# A helical minibinder against a DUF1795 domain-containing protein

The starting design is a 71-residue, three-helix minibinder lying across the strands and loops of its target, a DUF1795 domain-containing protein. All structures and binding effects here are model predictions, and experiments might show something different.

Target sequence: MKSSTRDHVVAATHFVLGPSNFIVLRLPENWDLRLGRTPMDIDYTVFVDGVRWAQAGQASALLVDAKARRAIELTVRTARESVSPPKLLDAKPGSCRIGGHDAAYAIGSANFGLLKTKHYAVLHIAYRCEETQRSVDLRFMHKGPPEMLEGLLTSVERSRCH

Starting binder sequence: GRREHLERLDEILDEAVERVSDVVRKAGYDIDDVEFFLRSLVVDFAGEDEDVVEEVLTEEAEWIIEYFRRQ

Predicted complex (target, then binder):
């Protein structure tokens, strides 16, 4: 497979500890990324593509493929502790490398929501950067088939840490 | 109680989805792809007061309408 990709720099800064944790996230070029709201976290500020986006420890976005008329939710989180992939229904676990770090991923499904839930396909990827002593956690979710998320993995695997 | 709180958050979600549905469908998109994004938002904000959740969902619905109207 050959596809054009585009990089998005996701960085975070901690109020006391300074700049830490980021990913140069590689996504298909034809995806439009639309930032959403996230809960406030007074310790962190997240930047996407050099623009301050939120006072939060995460970025959430709607990824829109205008050609296919499909959308995917992306969440990028940073944490001090290592994060394991969540347990998913019918999970296919795997591993890859992101910017020289071992990363764990899982593709599966989940029932997601509060009291009313719906069934979604999920790709979850996590790695830890020892240089920044932070973990990075990516979640892609959508209503469509899990195969679409599998295809996205090939571009995301070429992402870089810092 | 807590169940009543979650029921009201699900209502806020349903209202936001209804608000954006026509524009999203007219743009040729599956409302379910956008509904998920709003559902994820409500889950993320579930610990906040209901008026905060409603404000956030209203703001998100407004930019969704703006975005998809141009599609």
């Amino acid at each position: 497979m050959k596809s054009s990709t585009r990089d998005h720099v996701v960085a975070a800064t901690h109020f006391v500890l300074g700049p830490s944790n980021f990913i140069v996230l590689r996504l298909p070029e034809n995806w439009d990324l639309r930032l959403g709201r996230t809960p406030m976290d007074i310790d962190y500020t997240v930047f996407v593509d050099g623009v301050r986006w939120a006072q939060a420890g995460q970025a959430s976005a709607l990824l829109v493929d205008a050609k296919a008329r499909r959308a995917i939710e992306l969440t990028v989180r940073t944490a001090r502790e290592s994060v394991s992939p969540p347990k998913l229904l019918d999970a296919k676990p795997g591993s890859c490398r992101i910017g020289g770090h071992d990363a764990a991923y899982a593709i599966g499904s989940a029932n997601f929501g509060l009291l009313k839930t719906k069934h979604y396909a999920v790709l979850h990827i996590a790695y830890r950067c020892e240089e920044t002593q932070r973990s990075v956690d990516l979640r892609f979710m959508h209503k469509g088939p899990p195969e679409m998320l599998e295809g996205l993995l090939t571009s995301v695997e070429r992402s870089r840490c810092h | 109680g807590r169940r009543e709180h979650l029921e009201r958050l699900d209502e806020i979600l349903d209202e936001a989805v209804e608000r954006v549905s026509d524009v999203v469908r007219k743009a040729g998109y599956d409302i379910d792809d956008v509904e998920f994004f709003l559902r994820s938002l409500v889950v993320d904000f579930a610990g906040e007061d209901e008026d905060v959740v409603e404000e956030v969902l209203t703001e998100e619905a407004e930019w969704i309408i703006e975005y998809f109207r141009r599609q």

Binder helix 2 runs through the middle of the site, over target Glu73, Phe112 and Tyr120. Helix 1 meets the target loop from Leu114 to Lys116, while helix 3 rests against target Arg34, Arg37 and Leu62. Each mutant carries one binder edit and is compared with the parent, the best design so far.

## The central strands and the flanking loop

Binder Ser40, in helix 2, hydrogen-bonds to target Glu73 and Arg139 and touches Phe112. Does p.Ser40Val strengthen or weaken the complex?

Prediction: It strengthens it, and Val40 is carried forward. Valine gives up the hydrogen bonds but still contacts target Glu73 and Phe112. A nonpolar group beside that aromatic ring may be worth more than the hydroxyl.

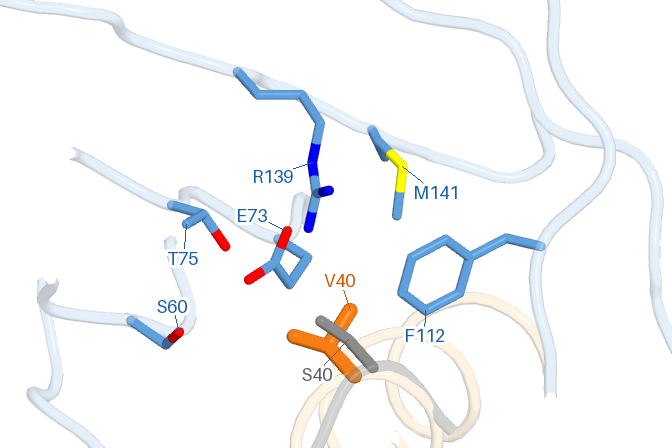
The p.Ser40Val site, with the old side chain gray, the new one orange, and target residues, including Glu73, Phe112 and Arg139, blue. Throughout, dashed lines are the polar contacts of just the one model drawn; the description keeps to bonds found in a majority of the models.

Binder Asp10, in helix 1, hydrogen-bonds to the backbone of target Lys116. Would p.Asp10Ile be expected to raise or lower binding?

Prediction: Neither, so the parent stays. Isoleucine leans on target Leu114 and Leu115, but binder Leu6 and Leu9 lose Leu114, and binder Glu35 loses its salt bridge to target Lys118. Gains and losses may cancel.

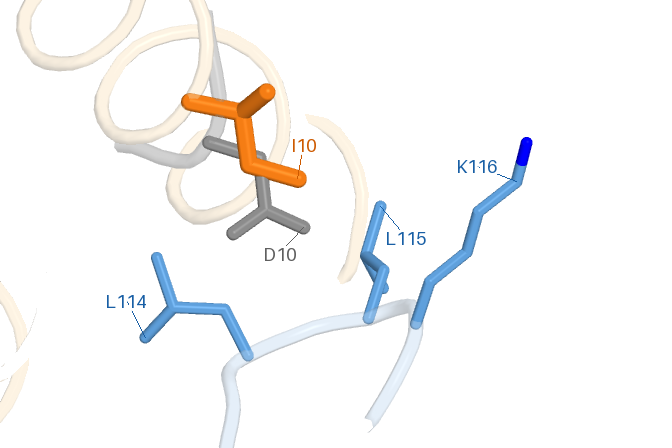
The p.Asp10Ile site with target Leu114, Leu115 and Lys116.

## Aromatic contacts and the ends of helix 1

Binder Phe68, in helix 3, only grazes target Leu62 and Val64. Does binding rise after p.Phe68Arg?

Prediction: No, it falls sharply, and the mutant cannot be placed reliably on the target. Such light contacts hardly explain the drop. A charge may be unwelcome by this nonpolar patch, or the ring may support the binder's own fold.

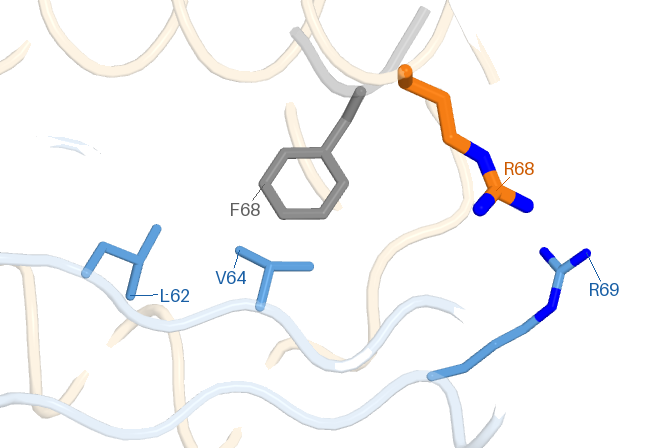
The p.Phe68Arg mutant laid onto the parent's pose, with target Leu62, Val64 and Arg69.

Binder Phe37, in helix 2, sits against target Gly36, Ala61 and Leu62. Could p.Phe37Leu weaken the interaction?

Prediction: Yes, it likely does, and Phe37 stays. Leucine reaches only target Leu62. Binder Glu60 also stops packing against target Arg37, as does binder Tyr67 against target Asp32. The broad ring probably fills space that leucine cannot.

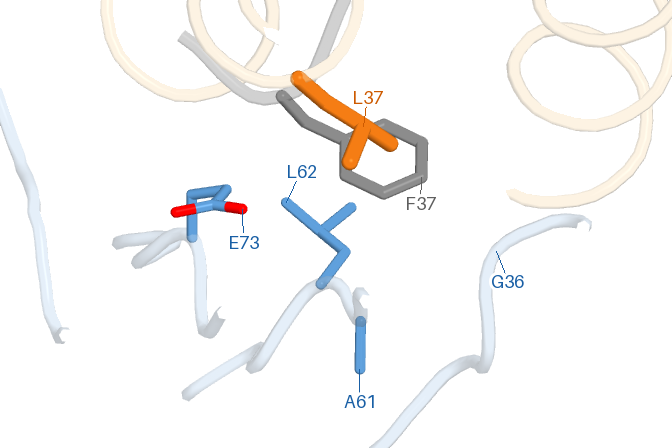
The p.Phe37Leu site with target Gly36, Ala61, Leu62 and Glu73.

Binder Glu7, in helix 1, rests on target Leu115. I only have budget for mutants predicted to improve binding. Does p.Glu7Asp qualify?

Prediction: It doesn't; binding is flat. The shorter aspartate just brushes target Leu115, suggesting that this contact contributes little.

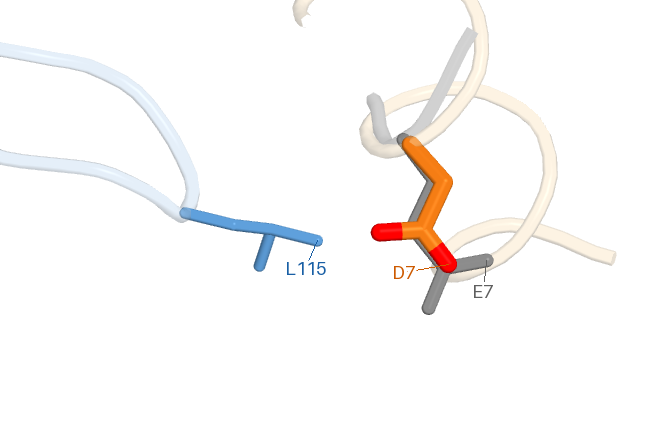
The p.Glu7Asp site with target Leu115.

Binder Tyr29, in the loop after helix 1, nestles against target Val64, Arg69 and Arg70. Does p.Tyr29Arg strengthen or weaken the complex?

Prediction: It weakens it greatly, leaving no trustworthy bound arrangement from which to read contacts. Losing the ring and bringing a positive charge toward two target arginines could both contribute.

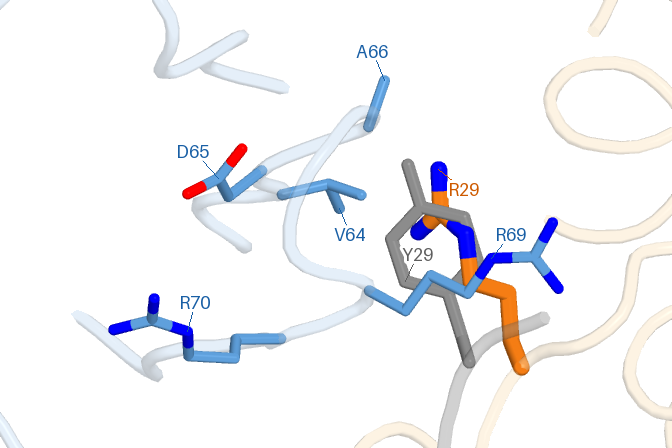
The p.Tyr29Arg site with target Val64, Arg69 and Arg70.

Binder Ala27, late in helix 1, hydrogen-bonds through its backbone to target Arg69. Relative to the parent, would p.Ala27Ser raise or lower binding?

Prediction: Neither; binding is likely unchanged, and Ala27 stays. Serine keeps the backbone bond, presumably because another small, neutral side chain disturbs little.

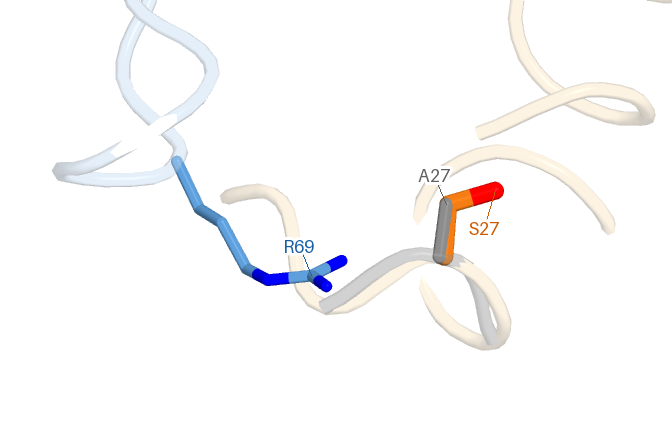
The p.Ala27Ser site with target Arg69.

## Helix 2 and the loop before it

Binder Glu35, in helix 2, forms a salt bridge with target Lys118. Does binding rise after p.Glu35Asp?

Prediction: No, it stays flat. Aspartate preserves the bridge, so either acid seems adequate. Elsewhere, binder Leu41 gains contact with target Arg37, while binder Arg39 stops packing against target Tyr120.

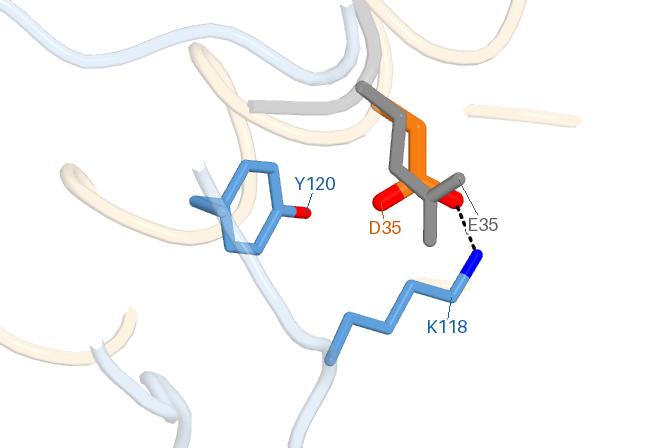
The p.Glu35Asp site with target Lys118 and Tyr120.

Binder Phe45, late in helix 2, covers target loop residues Arg37, Thr38 and Pro39. Could p.Phe45Val weaken the interaction?

Prediction: Unlikely; it should stay similar, and the parent is retained. Valine makes no lasting target contact, and target Gly36 now meets binder Glu60 instead of Phe37. The Phe45 ring apparently contributes less than its contacts suggest.

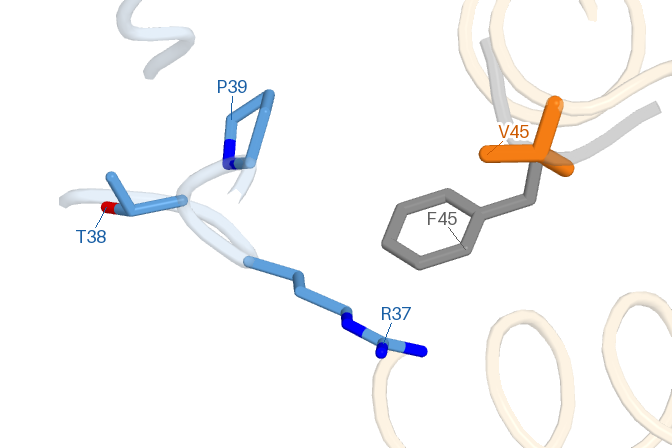
The p.Phe45Val site with target Arg37, Thr38 and Pro39.

In the binder's loop, Tyr29 still lies against target Val64, Arg69 and Arg70. If only predicted improvements fit my budget, does p.Tyr29Asn qualify?

Prediction: It doesn't; binding drops steeply. Asparagine touches only target Arg69 and is probably too small and polar to replace the ring.

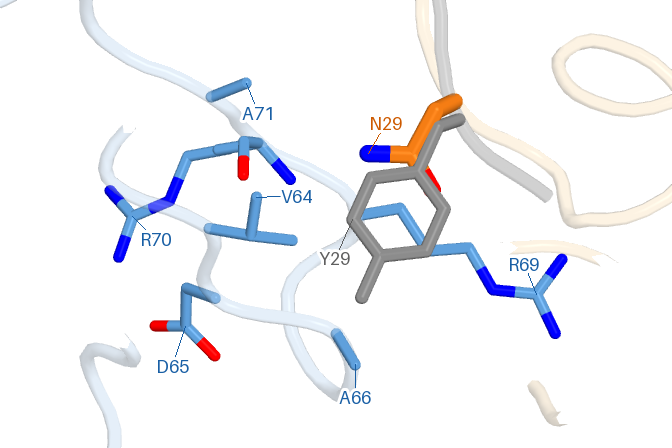
The p.Tyr29Asn site with target Val64, Arg69 and Arg70.

Binder Asp44, in helix 2, touches target Pro39 and hydrogen-bonds to Gln58 and Ser60. Does p.Asp44Leu strengthen or weaken the complex?

Prediction: It strengthens it, and Leu44 joins Val40 in the parent. Leucine fits against target Pro39 and Gln58 without those hydrogen bonds. It may offer packing while avoiding the cost of stripping water from a charged group.

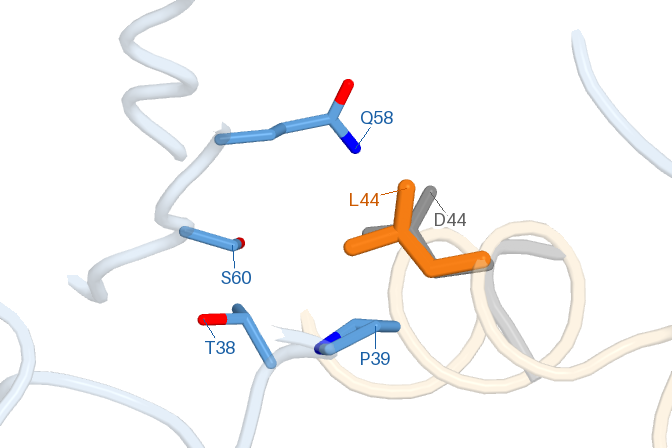
The p.Asp44Leu site with target Pro39, Gln58 and Ser60.

Earlier in helix 2, binder Glu35 still pairs with target Lys118. Would p.Glu35Trp be expected to raise or lower binding?

Prediction: Lower it, most likely, and by a lot. Tryptophan touches target Lys118 but cannot form a salt bridge. Binder Glu60 loses target Gly36, and binder Tyr67 loses target Arg34. Although binder Arg39 is no longer near the like charge of Lys118, the missing acid and added bulk probably outweigh that relief.

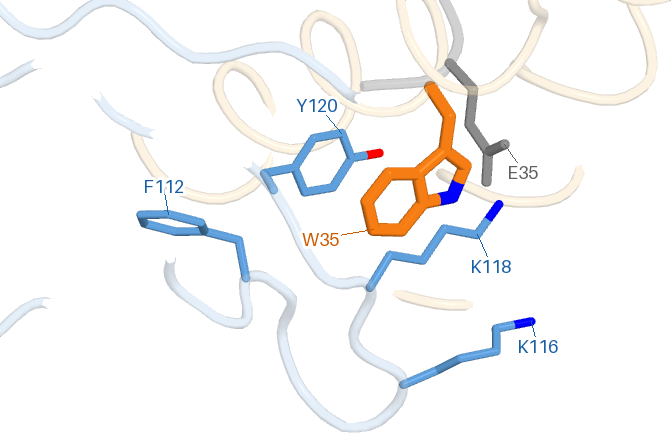
The p.Glu35Trp site with target Phe112, Lys116, Lys118 and Tyr120.

Binder Leu44, in helix 2, contacts target Pro39 and Gln58. Does binding rise after p.Leu44Met?

Prediction: No, it stays flat, and Leu44 remains. Methionine also reaches target Ser60, while binder Tyr67 loses its packing against target Asp32. Either nonpolar side chain seems to serve.

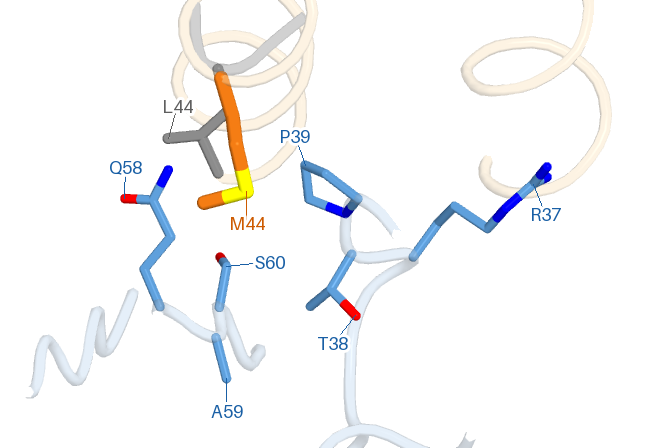
The p.Leu44Met site with target Pro39, Gln58 and Ser60.

## The target strand from Arg69 to Glu73

The ring of binder loop residue Tyr29 spans target Val64, Arg69 and Arg70. Could p.Tyr29Leu weaken the interaction?

Prediction: Yes, it likely weakens it severely. Leucine keeps both target arginines but misses Val64. Binder Asp33 loses its salt bridge to target Arg70, and binder Glu60 loses target Gly36 and a hydrogen bond to the Arg37 backbone. With arginine and asparagine also faring poorly, tyrosine's long, flat shape appears important.

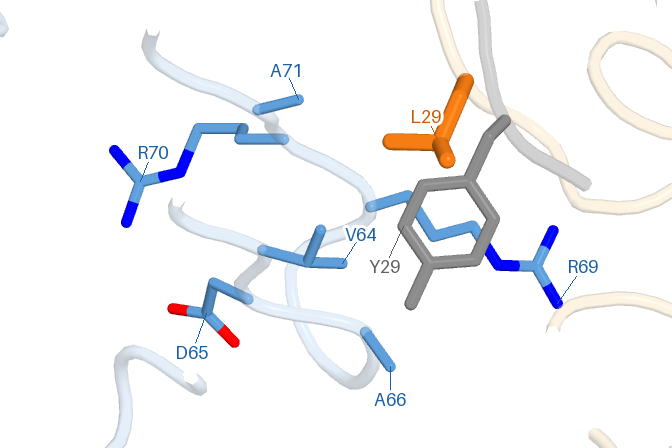
The p.Tyr29Leu site with target Val64, Arg69 and Arg70.

In helix 1, the backbone of binder Ala27 hydrogen-bonds to target Arg69. On a budget reserved for predicted gains, does p.Ala27Asp qualify?

Prediction: It doesn't; binding falls far. Despite its opposite charge, aspartate scarcely meets Arg69, and the backbone bond is gone. Binder Glu60, Tyr67 and Phe68 lose packing against target Gly36, Asp32 and Leu62, respectively. Since serine is tolerated, the charge or extra size may shift how the binder sits.

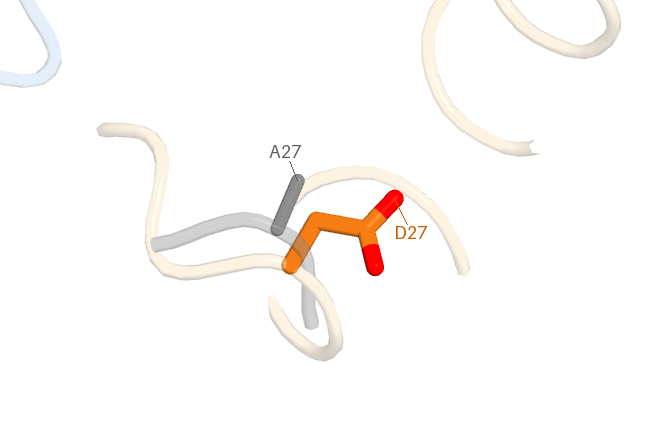
The p.Ala27Asp site, with no target residue near enough to be drawn.

Binder Phe36, in helix 2, lies among target Glu73, Phe112, Tyr120 and Met141. Does p.Phe36Leu strengthen or weaken the complex?

Prediction: It strengthens it, and Leu36 is kept. Leucine trades target Phe112 for His142 and retains the other contacts, while binder Glu60 stops packing against target Arg37. The branched side chain may fit more comfortably, though the contacts alone do not explain the gain.

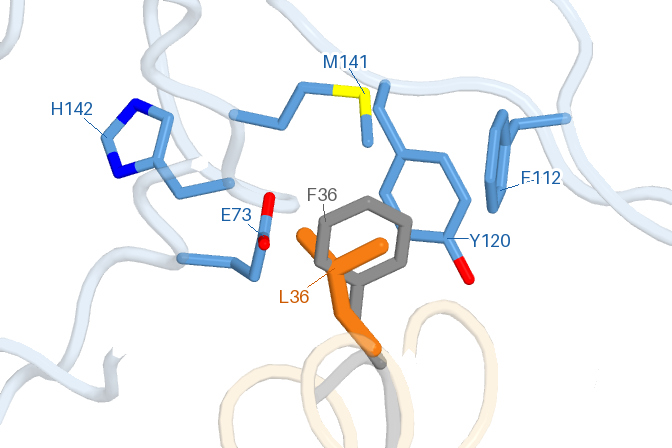
The p.Phe36Leu site with target Glu73, Phe112, Tyr120, Met141 and His142.

## The whole interface

The best design of the series combines p.Phe36Leu, p.Ser40Val and p.Asp44Leu. It has a confidently modelled interface and is predicted to bind far better than the start.

Final binder sequence: GRREHLERLDEILDEAVERVSDVVRKAGYDIDDVELFLRVLVVLFAGEDEDVVEEVLTEEAEWIIEYFRRQ

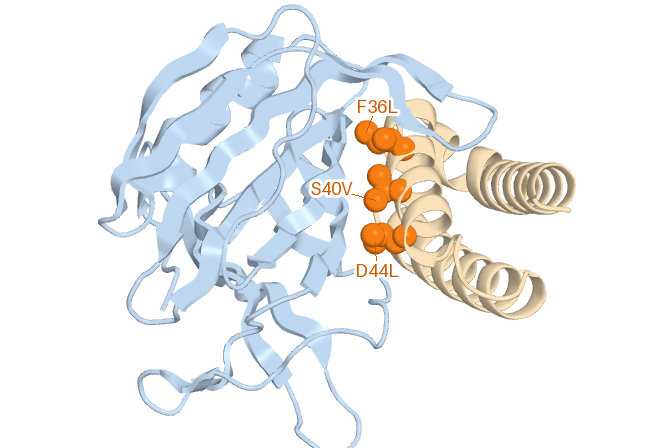
The whole final complex, with the target pale blue, the binder pale orange, and binder Leu36, Val40 and Leu44 as orange spheres.

The predictions favor a nonpolar stripe along binder helix 2: leucine at 36, valine at 40, and leucine or methionine at 44, even at the expense of hydrogen bonds. They also favor keeping binder Tyr29, Phe37 and Phe68, aromatic residues around target Leu62 and Val64. Binder position 35 suits either acid, facing target Lys118, and position 27 suits a small, neutral residue that preserves the backbone bond to target Arg69.

Binder positions 7, 10 and 45 each tolerate the one replacement tried. The predictions argue against replacing Tyr29, shrinking Phe37 to leucine, or placing aspartate at 27, tryptophan at 35 or arginine at 68.